# Tuning a minibinder against the central domain of yeast TFIIS

The target is the central domain of transcription elongation factor S-II (TFIIS) from Saccharomyces cerevisiae: LRDQVLKALYDVLAKESEHPPQSILHTAKAIESEMNKVNNCDTNEAAYKARYRIIYSNVISKNNPDLKHKIANGDITPEFLATCDAKDLAPAPLKQKIEEIAKQNLYNAQGATIERS

The starting design is a 68-residue minibinder: SNRDEVESMVSSLKNILMEARMKGDLPMINFLKQVAREILREAEASEEDMEEPIRELREIIRIAREAL

Predicted complex (target, then binder):
Amino acid sequence: LRDQVLKALYDVLAKESEHPPQSILHTAKAIESEMNKVNNCDTNEAAYKARYRIIYSNVISKNNPDLKHKIANGDITPEFLATCDAKDLAPAPLKQKIEEIAKQNLYNAQGATIERS
Amino acid sequence: SNRDEVESMVSSLKNILMEARMKGDLPMINFLKQVAREILREAEASEEDMEEPIRELREIIRIAREAL
Repeated sequence: LRDQVLKALYDVLAKESEHPPQSILHTAKAIESEMNKVNNCDTNEAAYKARYRIIYSNVISKNNPDLKHKIANGDITPEFLATCDAKDLAPAPLKQKIEEIAKQNLYNAQGATIERS
Repeated sequence: SNRDEVESMVSSLKNILMEARMKGDLPMINFLKQVAREILREAEASEEDMEEPIRELREIIRIAREAL
């Protein structure tokens, strides 16, 4: 399983990248190593796969093209990818929608409070 | 395209919902259901063919309801 994950990470990071293949391979190895350190594939396979799905789905996203660049440049670390919340990697449109709805919910709650006063 | 943006949001929303379910975070699950409903409403009003993302959004809402 780990070899398959490493190959998938390399392939998706290398696609249309300006970085040398050796640099991409180093980055892919670092990400996979941190994934297995946090959720050992042999003893916690389900969590290892869940982390893989989060990383892979966000890296292939057409609406988050900066993610590949930031990973390749080191702006986003393998350690962060292995441990971050799924919402930390959400595309900007979703983050904006989440924020808008949260603000509206707060406003509605404040309005209900005011009426009771 | 607008379809690509919606597909990206749906993929991410699934990941966030799965994480909330693993944690048993019922307030977050309920909030994610609300977010999915809002995106669904917009996708249903879109002039683009949104059949696949609409189906996925309805599944997200169903899963959230079952977890609540």

The binder's first helix lies across target Arg53, Ile54 and Ser57, the loop bearing Ser61 and Asn63, and the stretch from Asp85 to Leu94. Its second helix meets a target helix at Lys97, Ile98, Ile101, Ala102 and Asn105. All structures and binding effects here are computed rather than measured.

Each variant makes substitutions in the parent sequence, the best binder so far, and only an improvement replaces that parent.

## Glu19Tyr and Phe31Tyr

Problem: True or false: Glu19Tyr with Phe31Tyr would boost affinity.

Solution: False; predicted affinity falls sharply, and no reliable pose emerges. In the parent, Glu19 hydrogen-bonds to the backbone of target Ala86, and Phe31 rests on target Ile98, Ile101 and Ala102. A hydroxyl may suit that nonpolar patch poorly, but either substitution could be responsible.

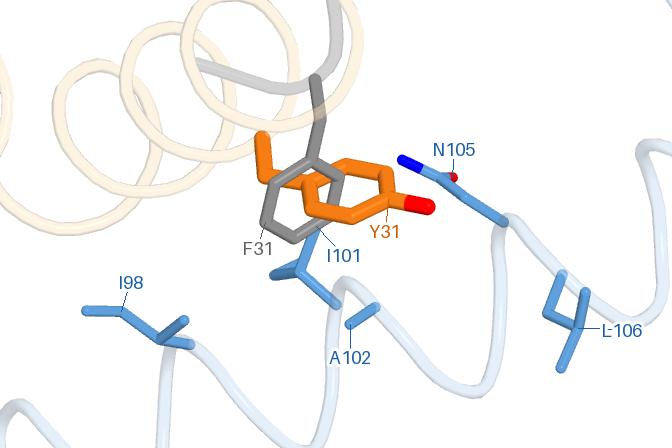
Phe31Tyr near target Ile98, Ile101 and Ala102, with the old side chain gray, the new one orange and target residues blue. Only one of the repeated predictions is pictured each time, with dashes for its possible hydrogen bonds; the text follows the consensus of the predictions, so the two can differ.

## Met9Leu and Arg62Glu

Problem: What is your verdict on Met9Leu with Arg62Glu: a help, a hindrance, or neither?

Solution: Neither, the prediction says. Leu9 keeps methionine's contacts with target Pro93 and Leu94 and adds Pro91, which binder Ser12 loses. Binder position 62 has no lasting target contact with either charge.

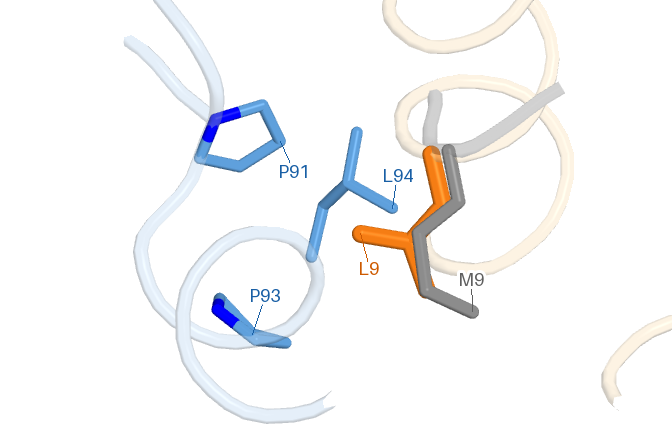
Met9Leu beside target Pro91, Pro93 and Leu94.

## Leu13Met and Glu19Asp

Problem: Would the variant with Leu13Met and Glu19Asp be preferred over the parent sequence?

Solution: Yes, it is predicted to bind slightly better, and both substitutions carry forward. Met13 settles against target Leu94, which leucine only grazes. The shorter Asp19 trades a backbone hydrogen bond with target Ala86 for packing, and initially avoids the like charge of target Asp85. Either change could help.

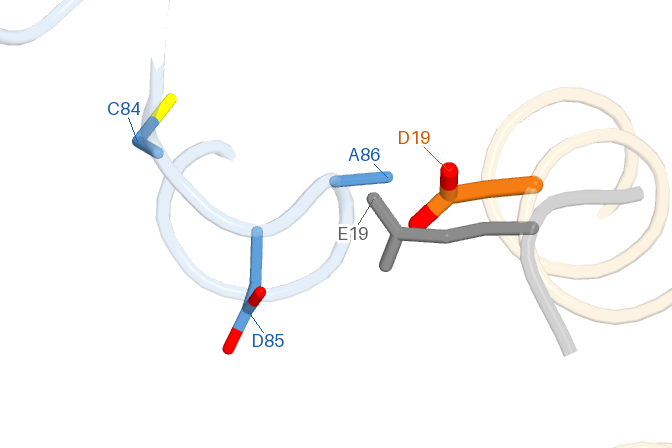
Glu19Asp beside target Cys84, Asp85 and Ala86.

## Ser12His and Asn15Thr

Problem: What would you expect Ser12His with Asn15Thr to do to binding?

Solution: Probably weaken it, by the prediction. His12 adds hydrogen bonds to target Asn58, Asn64 and the Leu89 backbone, while Thr15 keeps the bond to target Ser57 but loses Ile54. Binder Met18 and Met22 also shed nonpolar contacts, which may outweigh the new bonds.

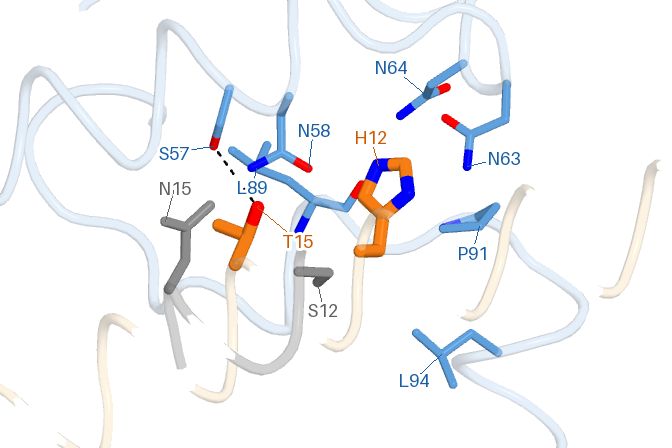
Ser12His and Asn15Thr among target Ser57, Asn58, Asn64 and Leu89.

## Met9Phe and Val35Ile

Problem: How do you evaluate the effect of Met9Phe with Val35Ile on affinity?

Solution: Computed affinity decreases. Phe9 touches target Pro93 and Leu94 as methionine does, and Ile35 extends beyond target Ile101 to Leu94, Lys97 and Ile98. Binder Glu5, Ser12 and Asn15 lose packing, so the added bulk may displace the first helix.

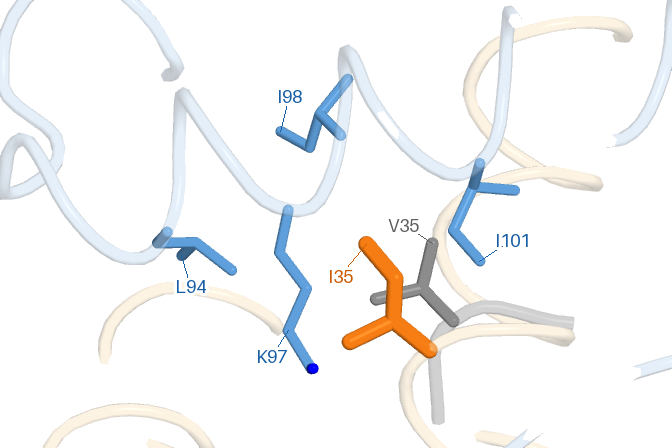
Val35Ile among target Leu94, Lys97, Ile98 and Ile101.

## Met9Leu and Ile39Leu

Problem: True or false: Met9Leu with Ile39Leu would raise affinity.

Solution: False; modelled affinity drops steeply, with no dependable placement. In the parent, Met9 meets target Pro93 and Leu94, and Ile39 meets target Lys97. The earlier tolerance of Met9Leu casts suspicion on Ile39Leu, though the parent now differs.

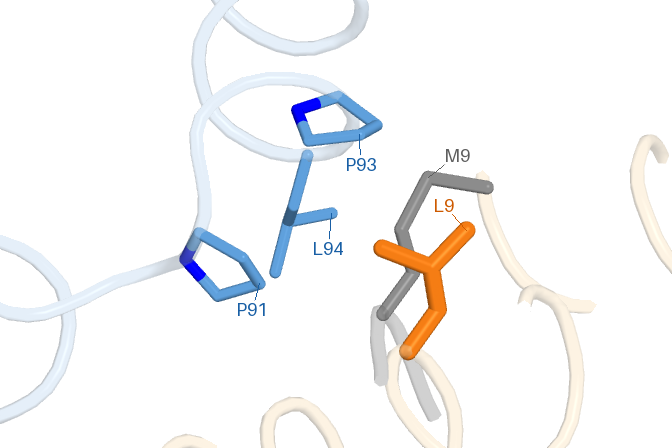
Met9Leu near target Pro91, Pro93 and Leu94.

## Met18Tyr and Glu38Leu

Problem: Is Met18Tyr with Glu38Leu a help, a hindrance, or neither?

Solution: A predicted hindrance. Met18 spans target Ala50, Arg53 and Ile54, whereas Tyr18 keeps only Arg53, perhaps because a rigid ring follows this surface poorly. Position 38 shifts from target Ile101 to Lys97, and binder Lys23 loses its salt bridge to target Asp85.

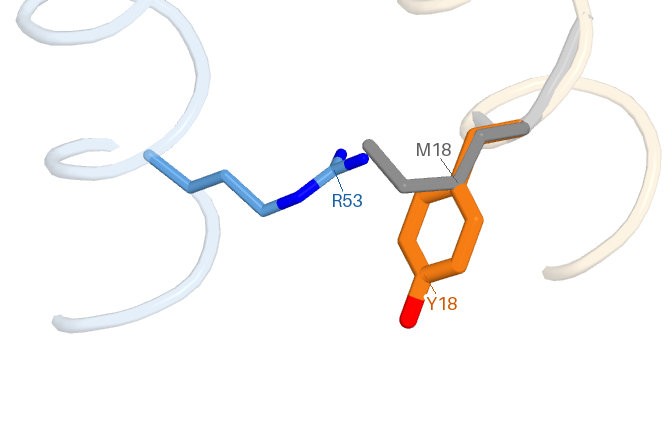
Met18Tyr beside target Arg53, with the old binder laid onto the new pose.

## Asn15Gln

Problem: Would the Asn15Gln variant be preferred over the parent sequence?

Solution: No; neither is predicted to bind better. The longer amide retains the hydrogen bond to target Ser57 but leaves Ile54. New hydrogen bonds elsewhere may offset packing lost by binder Met18 and Met22.

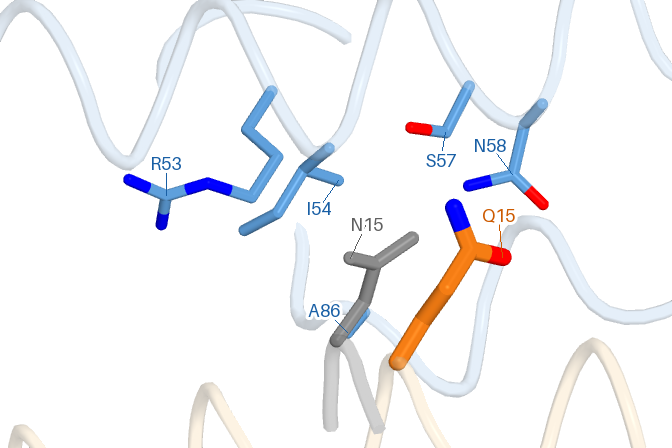
Asn15Gln near target Arg53, Ile54 and Ser57.

## Met18Phe and Val35Phe

Problem: What, if anything, should Met18Phe with Val35Phe do to binding?

Solution: It is expected to weaken it greatly, and no convincing complex forms. Rings replace Met18, against target Ala50, Arg53 and Ile54, and Val35, against target Ile101. Either site may lack room.

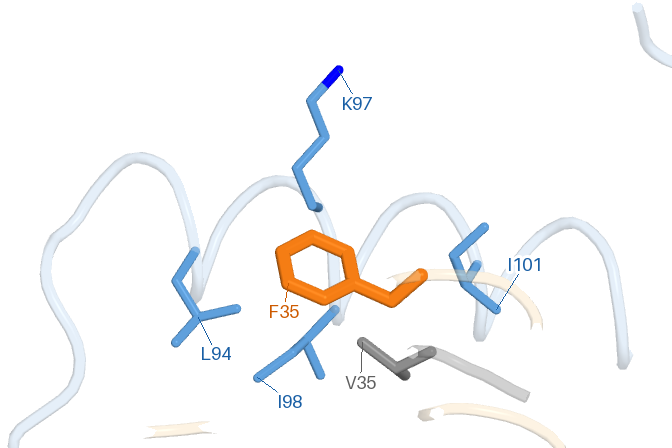
Val35Phe near target Leu94, Lys97, Ile98 and Ile101.

## Met9Phe and Phe31Ile

Problem: What effect does Met9Phe with Phe31Ile have on affinity?

Solution: Predicted affinity increases, and both substitutions are kept. Phe9 retains target Pro93 and Leu94 and adds Pro91 and Lys97, plausibly because rings pack well against prolines. The smaller Ile31 still covers target Ile98, Ile101 and Ala102. Met9Phe fares worse alongside Val35Ile, so its partner evidently matters.

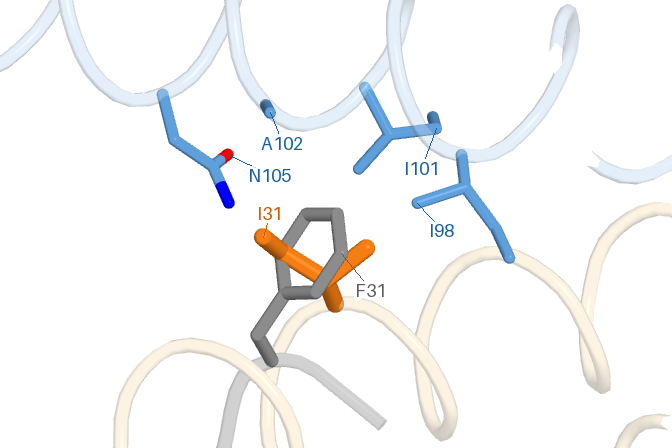
Phe31Ile beside target Ile98, Ile101 and Ala102.

## Ser11His and Ser12His

Problem: True or false: Ser11His with Ser12His would boost affinity.

Solution: False; computed affinity goes down. The serines contribute little contact, whereas His11 reaches target Ser57 and His12 hydrogen-bonds to target Asn58 and Ser61. However, binder Ser8, Phe9 and Met18 lose packing, suggesting that adjacent histidines crowd the interface.

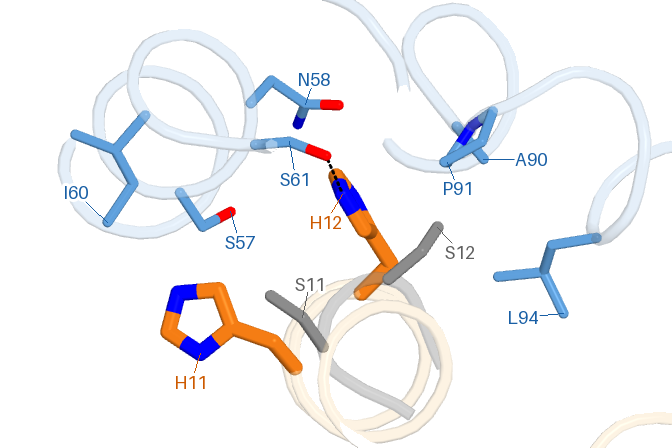
Ser11His and Ser12His near target Ser57, Asn58, Ser61 and Pro91.

## Ser12His and Asn15Thr with Phe9 and Ile31 present

Problem: On this parent, is Ser12His with Asn15Thr a help, a hindrance, or neither?

Solution: A predicted help, and both carry forward. Where serine only brushes the surface, His12 hydrogen-bonds to target Asn58 and Ser61 and leans on Pro91 and Leu94. Thr15 preserves asparagine's contacts with target Ile54 and Ser57. Binder Met18 and Met22 keep their packing this time, which may explain the reversal.

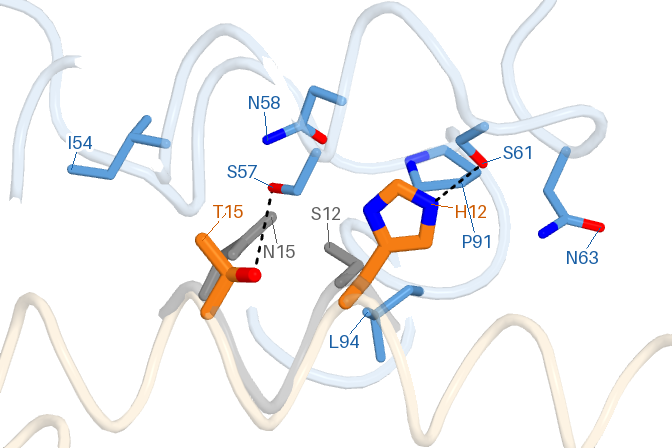
Ser12His and Asn15Thr among target Ile54, Ser57, Asn58 and Ser61.

## Thr15Leu

Problem: Would the Thr15Leu variant engage the target better than its parent?

Solution: Yes, slightly better in the prediction, and it becomes the parent. Leucine gives up target Ile54 and the Ser57 hydrogen bond to lie against Arg53 and Ser57. Its larger nonpolar surface apparently compensates.

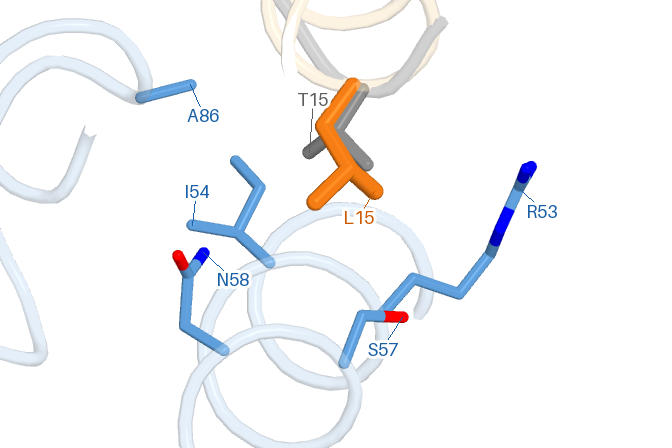
Thr15Leu beside target Arg53, Ile54 and Ser57.

## Met13Trp and Leu15Arg

Problem: What would you expect from Met13Trp with Leu15Arg?

Solution: Much weaker predicted binding, without a trustworthy pose. Tryptophan may be too large for Met13's place against target Leu94, and replacing Leu15 with arginine could repel target Arg53. The two effects cannot be separated here.

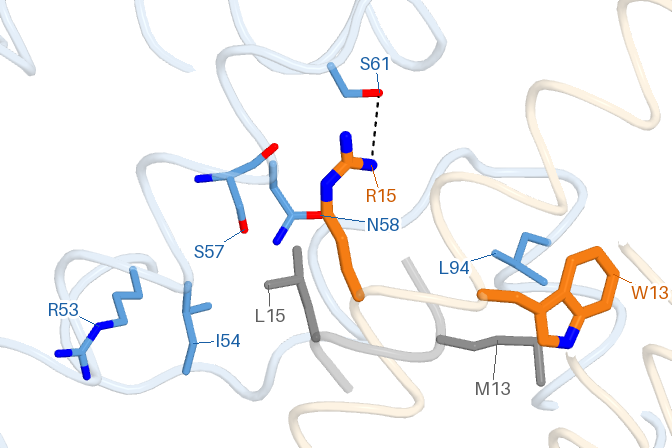
Met13Trp and Leu15Arg near target Arg53, Ser57 and Leu94.

## Met22Asp

Problem: How would you assess the effect of Met22Asp on affinity?

Solution: Modelled affinity decreases. Met22 covers target Ala46, Ala47 and Ala50, while aspartate makes no stable contact, probably because alanines offer its charge no partner. Binder Met18 also loses its hold on that helix.

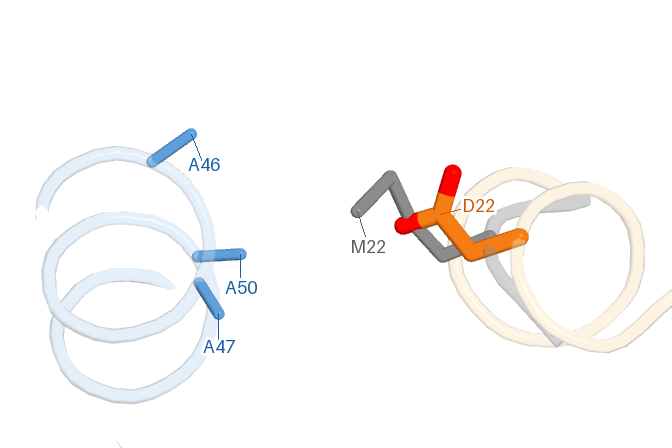
Met22Asp near target Ala46, Ala47 and Ala50.

## Gln34Ser and Val35Asp

Problem: True or false: Gln34Ser with Val35Asp would improve affinity.

Solution: False; predicted affinity plunges, and the pose is uncertain. Gln34 touches target Ile101 and hydrogen-bonds to Asn105, while Val35 sits against target Lys97, Ile98 and Ile101. Serine may be too short, and burying aspartate among isoleucines is probably costly.

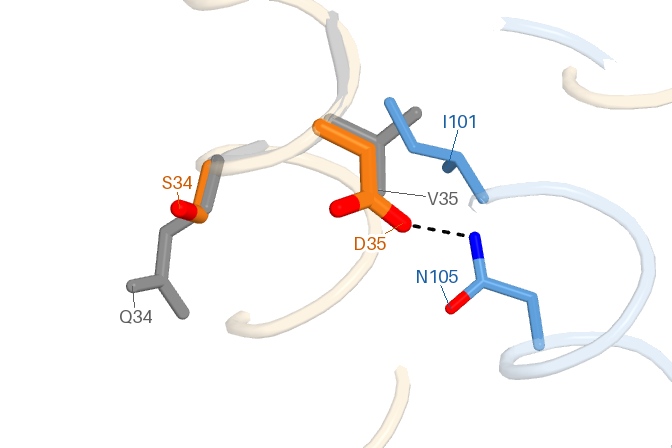
Gln34Ser and Val35Asp near target Ile101 and Asn105, with the old binder laid onto the new pose.

## Phe9Trp

Problem: What is your verdict on Phe9Trp: a help, a hindrance, or neither?

Solution: Neither, really, as modelled. Both rings contact target Pro93, Leu94 and Lys97, so the larger one seems to fit without adding much. Phe9 stays.

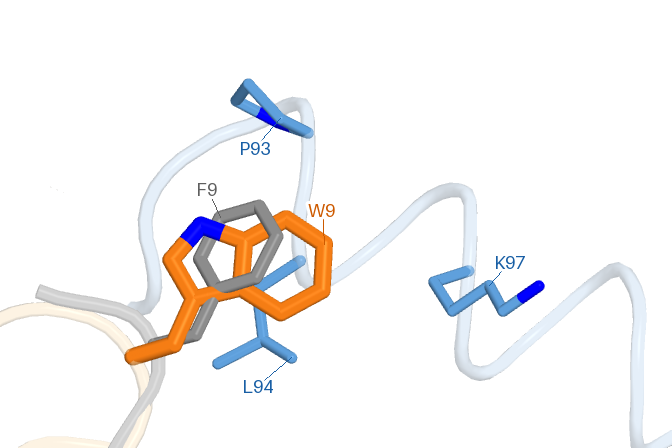
Phe9Trp beside target Pro93, Leu94 and Lys97.

## Glu38Tyr

Problem: Would the Glu38Tyr variant be preferred over the parent sequence?

Solution: No; predicted binding is about equal. Tyrosine replaces the salt bridge to target Lys97 with packing against the same lysine, suggesting that the charge pair is dispensable. Glu38 stays.

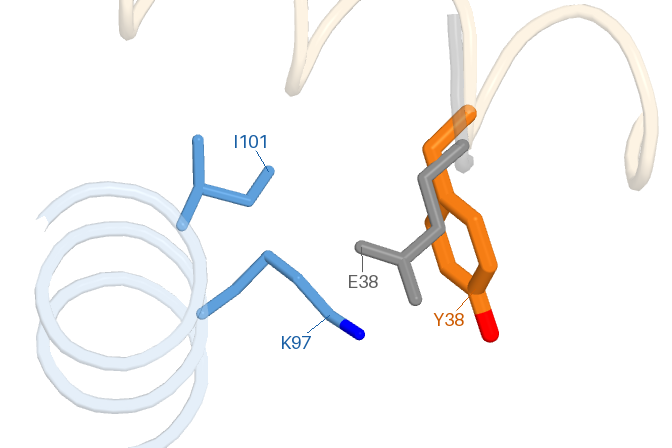
Glu38Tyr beside target Lys97 and Ile101.

## Ile31Met

Problem: What would you expect Ile31Met to do to binding strength?

Solution: Probably weaken it, according to the prediction. Methionine still reaches target Ile98, Ile101 and Ala102, but binder Met28 loses target Ile98 and binder Val35 loses target Lys97. Branched isoleucine may seat the second helix better.

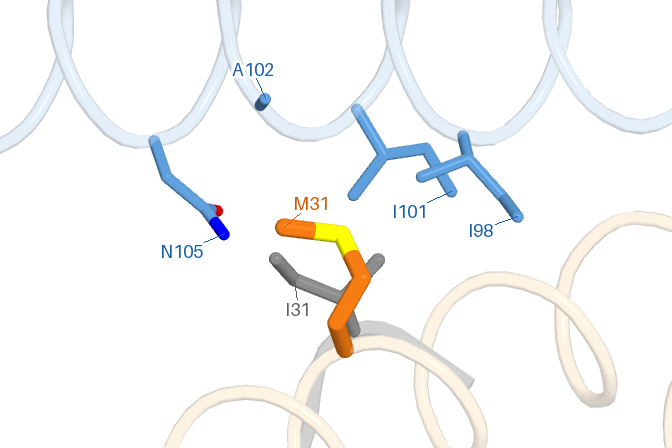
Ile31Met beside target Ile98, Ile101 and Ala102.

## What this target wants from a binder

The best design overall is: SNRDEVESFVSHMKLILMDARMKGDLPMINILKQVAREILREAEASEEDMEEPIRELREIIRIAREAL

It carries Met9Phe, Ser12His, Leu13Met, Asn15Leu, Glu19Asp and Phe31Ile. It is predicted to bind far better than the start, with a confidently modelled interface.

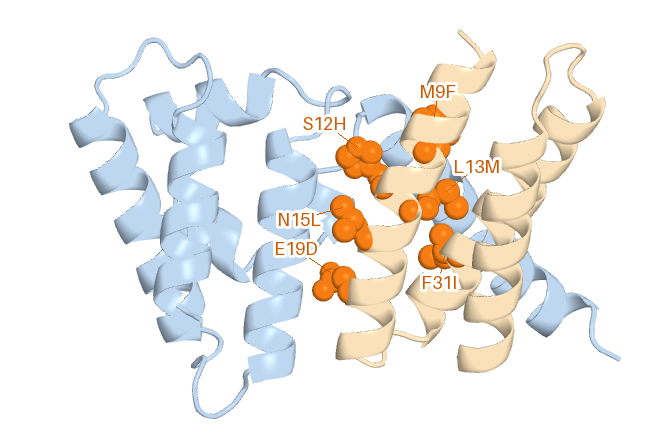
The final complex, with the target pale blue, the binder pale orange and side chains that differ from the start as orange spheres.

On the binder's first helix, the predictions favor nonpolar packing: phenylalanine or tryptophan at 9 and methionine at 13 around target Leu94, leucine at 15 against target Arg53, and methionines at 18 and 22 along the target helix from Ala46 to Ile54. Binder Ile16, Asp19 and Lys23 hold the target's Asp85 to Lys87 stretch. Binder His12 bonds to target Asn58, but is favored only in a combination that preserves Met18's packing.

On the second helix, they favor compact, branched Ile31 and Val35 against target Ile98 and Ile101, with Gln34 reaching target Asn105. Binder Glu38, Ile39 and Glu42 surround target Lys97, and position 38 also accepts tyrosine.

The predictions disfavor aspartate at 22 and methionine at 31. Paired substitutions also warn, less conclusively, against rings at 18, extra bulk or charge at 35, tyrosine at 19 or 31, tryptophan at 13, arginine at 15 and leucine at 39.